The target is a bacterial HTH AsnC-type domain-containing protein, and the binder is a nanobody of 113 residues, numbered sequentially along its chain. Every structure here is a prediction, and every effect on binding is read from those models rather than measured.

Target sequence: MDKIDRQILTILSQNSKLTNKEIGAIIHLTGQAVGNRIAHLQQNGTIQRFKIEIKYSQTQFIRVFMDSNKYKDFEHFANAYQEVTAVYKVSGQACYLLVSHFAGNTLAEFIEALSKWARYSVETVIADKTVPVKIDDSFTN

Starting design: QVQLQESGGGLVQPGGSLRLSCAASGTAYRLRGLGWYRQAPGKERELVASINSRSRTDYAESVEGRFTISRDNVKNTLYLQMNSLKPEDTAMYYCRDYTRNSWGQGTQVTVSS

The starting design sits against a target helix and the loop that follows it. In the binder's CDR2, N52 rests on target N79, while S53 hydrogen-bonds to the N79 backbone and leans on A80. R54 reaches the backbone of target Q82 and V84 with hydrogen bonds. In CDR3, R96 forms a salt bridge with target D73, Y98 lies against H76 and F77, and T99 against A80 and Y81. Each mutant is built on the best design so far, called the template, and compared with it. All changes are in the binder.

What happens with R32M, which puts an uncharged chain in CDR1? The modelled interaction gets weaker. R32 only grazes target A80 in the template, yet the mutant has no reliable placement on the target. So faint a contact does not explain the result.

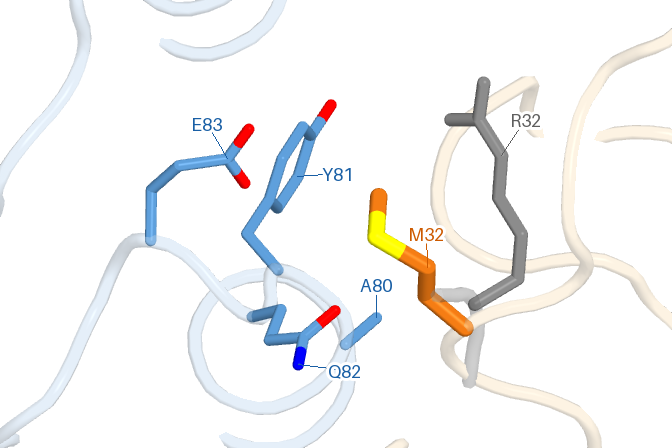
R32M near target A80, Y81, Q82 and E83, with the old side chain gray, the new one orange and the target's residues blue. The close-ups each come from a single predicted structure, whose polar contacts are dashed; the text goes by what most predictions agree on, which may be fewer bonds.

How do G33Q in CDR1 and Y98F in CDR3 fare together? They are predicted to weaken binding. G33 lies just within reach of target A80, where glutamine may be crowded. Phenylalanine keeps the ring that Y98 lays on H76 and F77 but lacks its hydroxyl. With the mutant's position uncertain, neither change can be singled out.

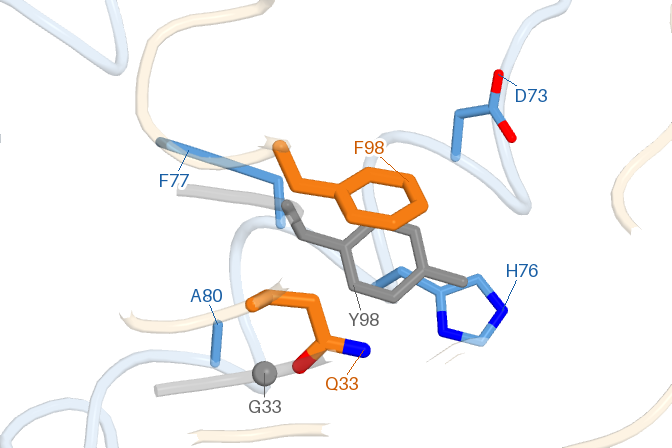
Y98F and G33Q with target D73, H76, F77 and A80.

And R32Y combined with S53Q in CDR2? The modelled interaction weakens, and no dependable arrangement emerges. Tyrosine removes the charge beside target A80. Glutamine can still donate a hydrogen bond, but it may be too long to reproduce the one S53 makes to the N79 backbone.

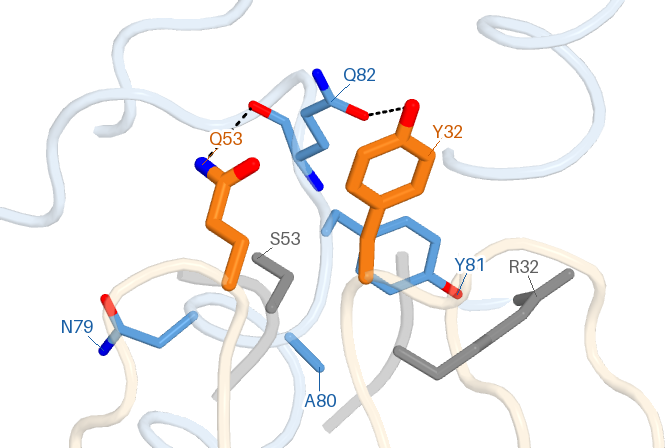
S53Q and R32Y beside target N79, A80, Y81 and Q82.

What do the milder substitutions R32K, R54N and T99S do? Together they are predicted to weaken binding. Lysine keeps the charge near target A80, asparagine shortens the side chain that reaches the Q82 and V84 backbone, and serine drops a methyl group beside A80 and Y81. The complex is too uncertain to show which matters.

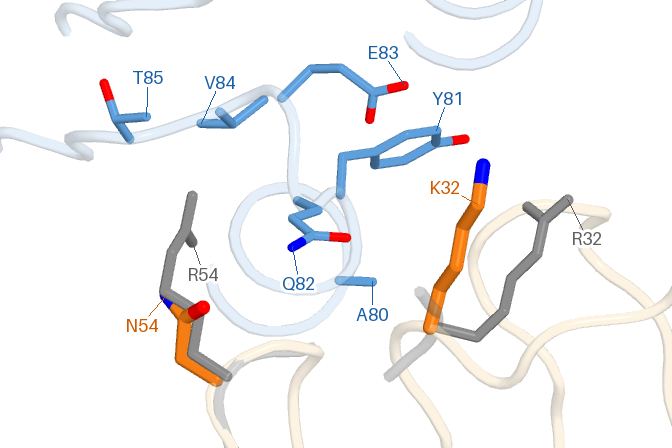
R54N and R32K alongside the target stretch from A80 to T85.

Suppose the changes are L31I, S53E and T99D? The modelled interaction gets weaker, with no settled binding position. L31 has no lasting target contact to lose. The other changes bring negative charges near target A80, and a charged glutamate cannot donate the hydrogen bond that S53 gives the N79 backbone, which may contribute.

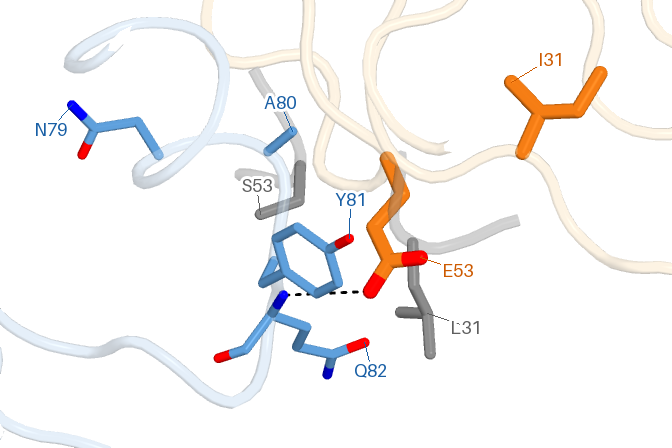
S53E and L31I with target N79, A80, Y81 and Q82.

Where does R54F with T99N lead? To weaker predicted binding. A phenylalanine side chain cannot form the hydrogen bonds R54 makes to the target backbone, and asparagine offers A80 and Y81 a more polar surface than threonine does. Either could matter, but the mutant cannot be placed well enough to tell.

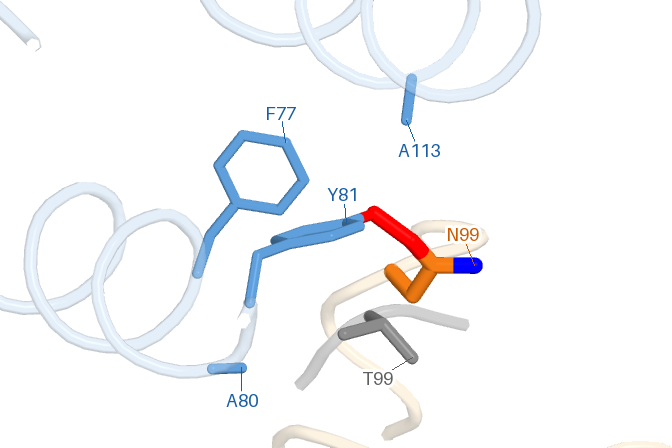
T99N among target F77, A80, Y81 and A113.

How does the template respond to the smaller residues of L31V and T99G? Its modelled interaction weakens, and its placement becomes doubtful. Since L31 holds no steady contact, the likelier cause is glycine, which removes the side chain lying on target A80 and Y81 and may loosen CDR3.

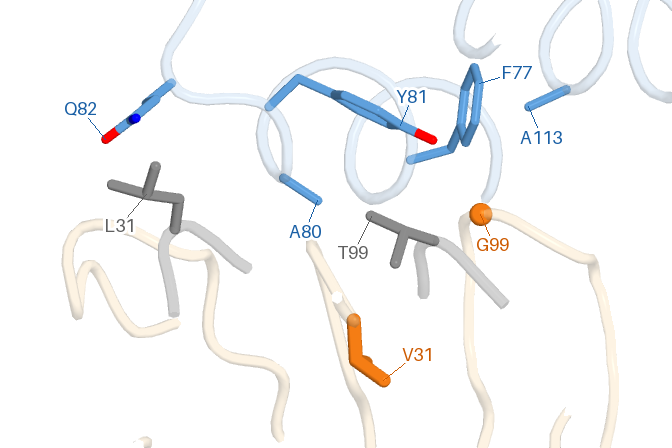
T99G and L31V with target F77, A80, Y81, Q82 and A113.

What about R32M joined by S53T and R54T? This set is predicted to weaken binding and yields no trustworthy complex. Threonine keeps the hydroxyl near target N79, but at position 54 it may be too short to reach Q82 and V84. R32M already fares poorly alone, so this says little about either threonine.

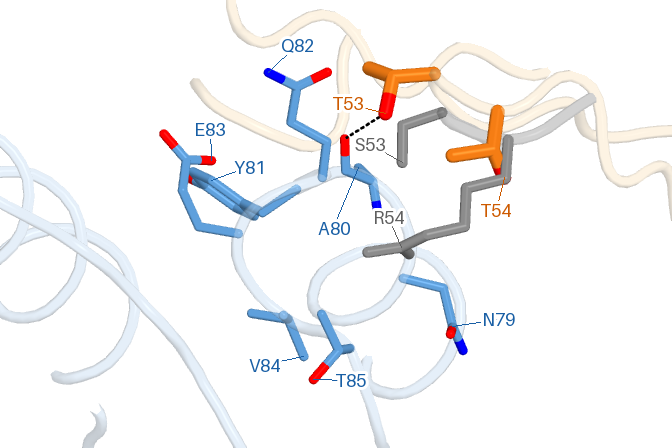
S53T and R54T next to the target stretch from N79 to T85.

What does Y98T do by itself? The modelled interaction gets weaker. Tyrosine spreads a broad ring over target H76 and F77, whereas the threonine mutant finds no convincing position. That aromatic patch probably needs more surface than a small side chain supplies.

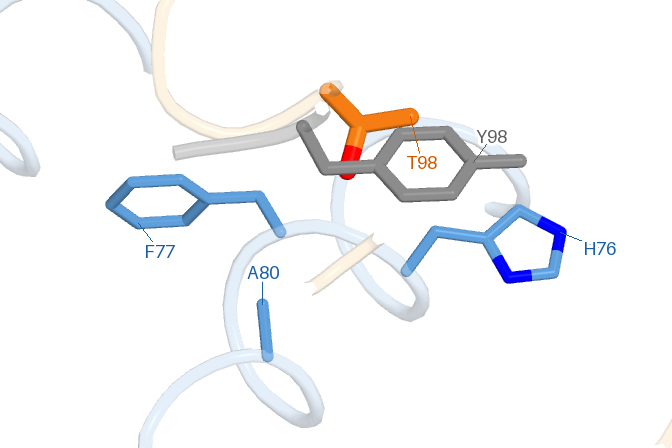
Y98T, laid onto the template's pose, with target H76, F77 and A80.

How do R32Y, Y98H and the CDR2 change D58P work out? They are predicted to weaken binding, leaving the binder's position unresolved. R32 and D58 only brush target A80 and H76, respectively, though proline could distort the binder's backbone. Histidine offers H76 and F77 a smaller, more polar ring than tyrosine. The effects cannot be separated.

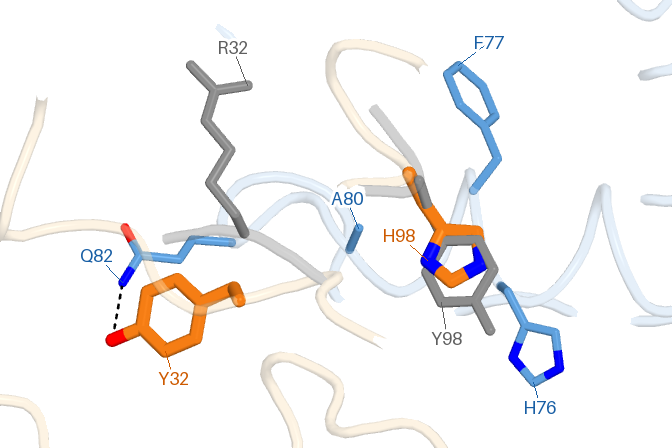
Y98H and R32Y with target H76, F77, A80 and Q82.

What comes of the aromatic pair S53W and R96F? The modelled interaction gets stronger. W53 gives up serine's hydrogen bond to target N79 and lies against A80 and Q82, where its broad ring may cover the end of the helix better than the smaller residues tried. F96 loses the salt bridge to D73 and makes no steady contact. Elsewhere, binder Y37 settles against D73, and binder S50 touches and hydrogen-bonds to H76, while R54 loses its backbone hydrogen bonds.

The binder seems to resettle, so neither change earns the credit alone. Both enter the template.

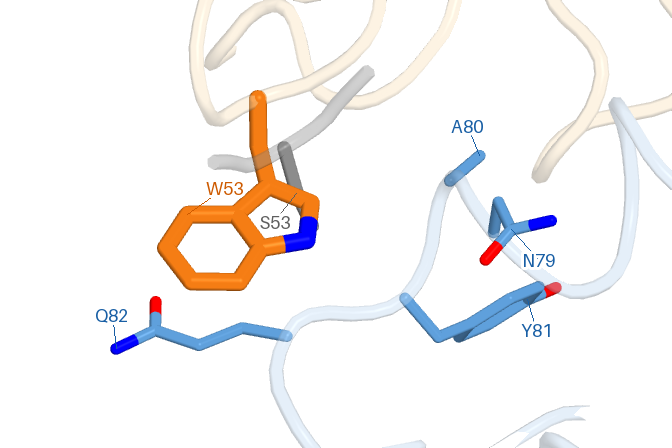
S53W beside target N79, A80, Y81 and Q82.

What follows from S50Y in CDR2? It is predicted to strengthen binding. Like serine, the tyrosine lies against target H76, but its hydrogen bond goes to that residue's backbone. Binder N52 gains a hydrogen bond to the N79 backbone and Y98 gains one to H76, while Y37 loses its packing on D73. The longer aromatic side chain probably fits this face of the helix more closely while still offering a hydroxyl. Y50 is carried forward.

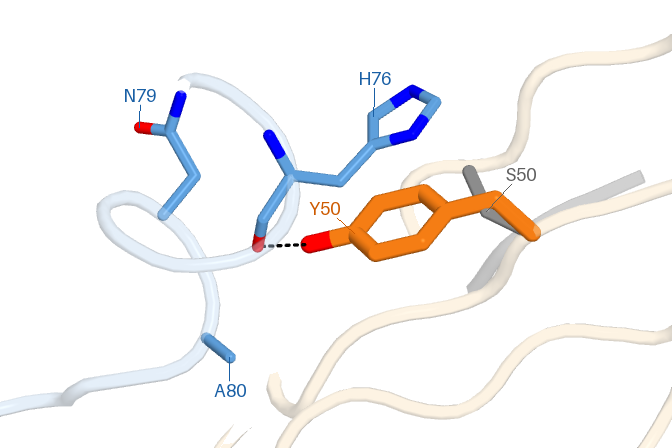
S50Y with target H76, N79 and A80.

How does this template take G33Y, D58E and the CDR3 change N101S? The modelled interaction gets much weaker. By now D58 forms a salt bridge with target K72, and both hydrogen-bonds to and rests on H76. Glutamate keeps the polar links but loses the packing. Y33 presses on A80 and Y81, and S101 skims K116 and W117, where asparagine skimmed K116.

Binder Y37 gains contact with D73, L47 with H76, and Y50 with the A80 backbone. However, W53 and T99 lose their packing on A80, and N52 loses its bond to N79. The bulky Y33 may be displacing its neighbours, though it is not tested alone. The template stays as it is.

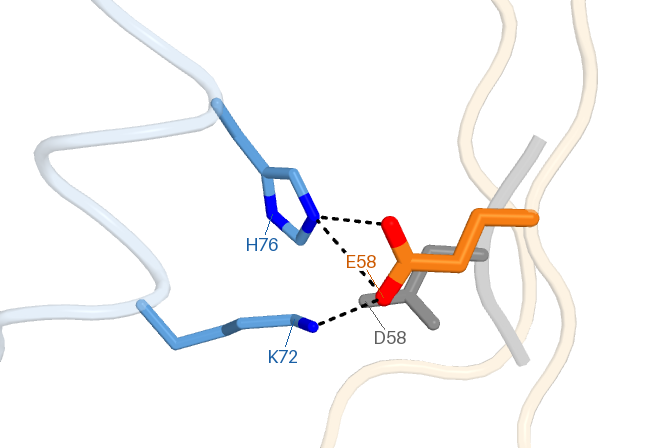
D58E with target K72 and H76.

What is the effect of G33A, T99V and N101K? Together they are predicted to strengthen binding. Where N101 only grazes target K116, K101 hydrogen-bonds to its backbone and lies along K116 and W117, a reach that lysine's long chain plausibly provides. A33 lightly touches H76 and A80. V99 keeps threonine's branched shape but trades its packing on A80 and Y81, and a backbone hydrogen bond to Y81, for light contact with F77, Y81, A113 and K116.

Binder R32 now hydrogen-bonds to the A80 backbone and rests on Y81, and Y37 returns to D73. N52 loses its bond to N79, and W53 its contact with Y81. The individual contributions are unknown, and all three changes join the template.

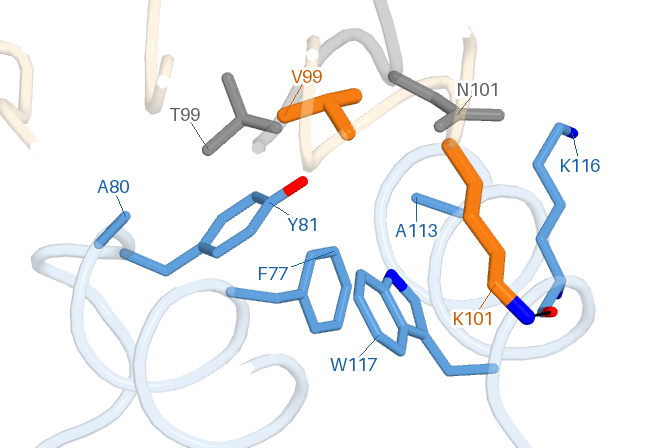
T99V and N101K among target F77, A80, Y81, A113, K116 and W117.

What does Y29G, removing a ring from CDR1, do? The modelled interaction stays about the same. Neither residue holds a steady contact with the target. Binder R32 loses its hydrogen bond and packing at A80 with no clear cost, and the template keeps Y29.

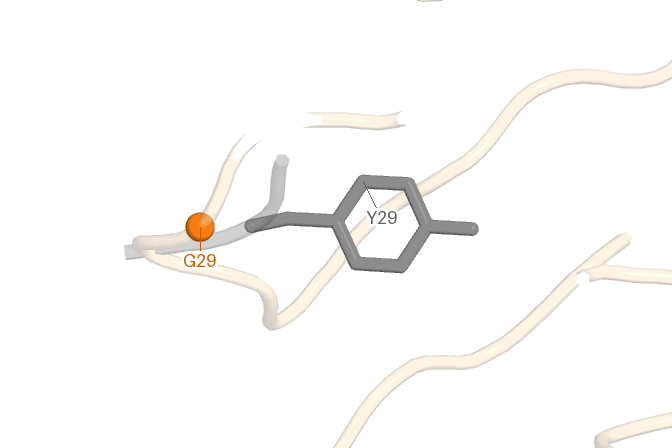
Y29G, with no target residue close enough to be drawn.

The best design overall carries G33A, S50Y, S53W, R96F, T99V and N101K. Its modelled interaction is much stronger than the starting design's, although the predicted interface is only moderately certain.

Final design: QVQLQESGGGLVQPGGSLRLSCAASGTAYRLRALGWYRQAPGKERELVAYINWRSRTDYAESVEGRFTISRDNVKNTLYLQMNSLKPEDTAMYYCFDYVRKSWGQGTQVTVSS

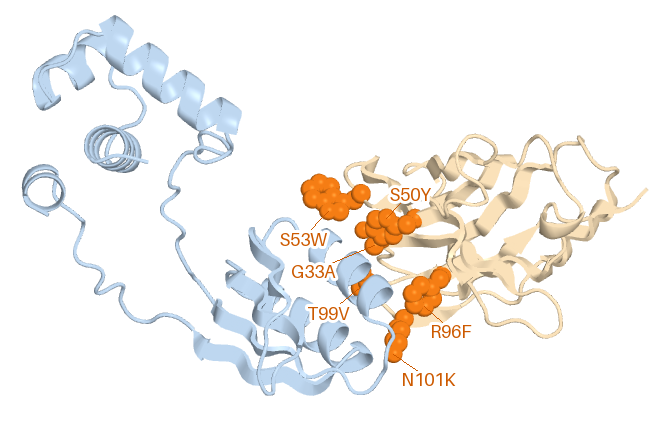
The whole final complex, with the target pale blue, the binder pale orange and the side chains that differ from the start as orange spheres.

For this target, the predictions favor aromatic side chains backed by well-placed polar groups. Binder Y50 lies on target H76 and bonds to its backbone, and it is the one gain traced to a single change. Y98 covers D73, H76, F77 and W117, with F96 also against W117. W53 rests on Q82, as does R54, and bonds to the A80 backbone. Among the polar contacts, D58 pairs with K72 and bonds to H76, Y37 bonds to D73, R32 reaches the A80 backbone, and the long K101 engages K116 and W117. The starting salt bridge to D73 appears dispensable.

The models argue against replacing R32 or shrinking Y98. More tentatively, since these changes come only in combinations, they favor a small residue at 33, aspartate at 58 and a branched threonine or valine at 99. They disfavor bulk at 33, glutamine, glutamate or threonine at 53, and glycine, serine, asparagine or aspartate at 99.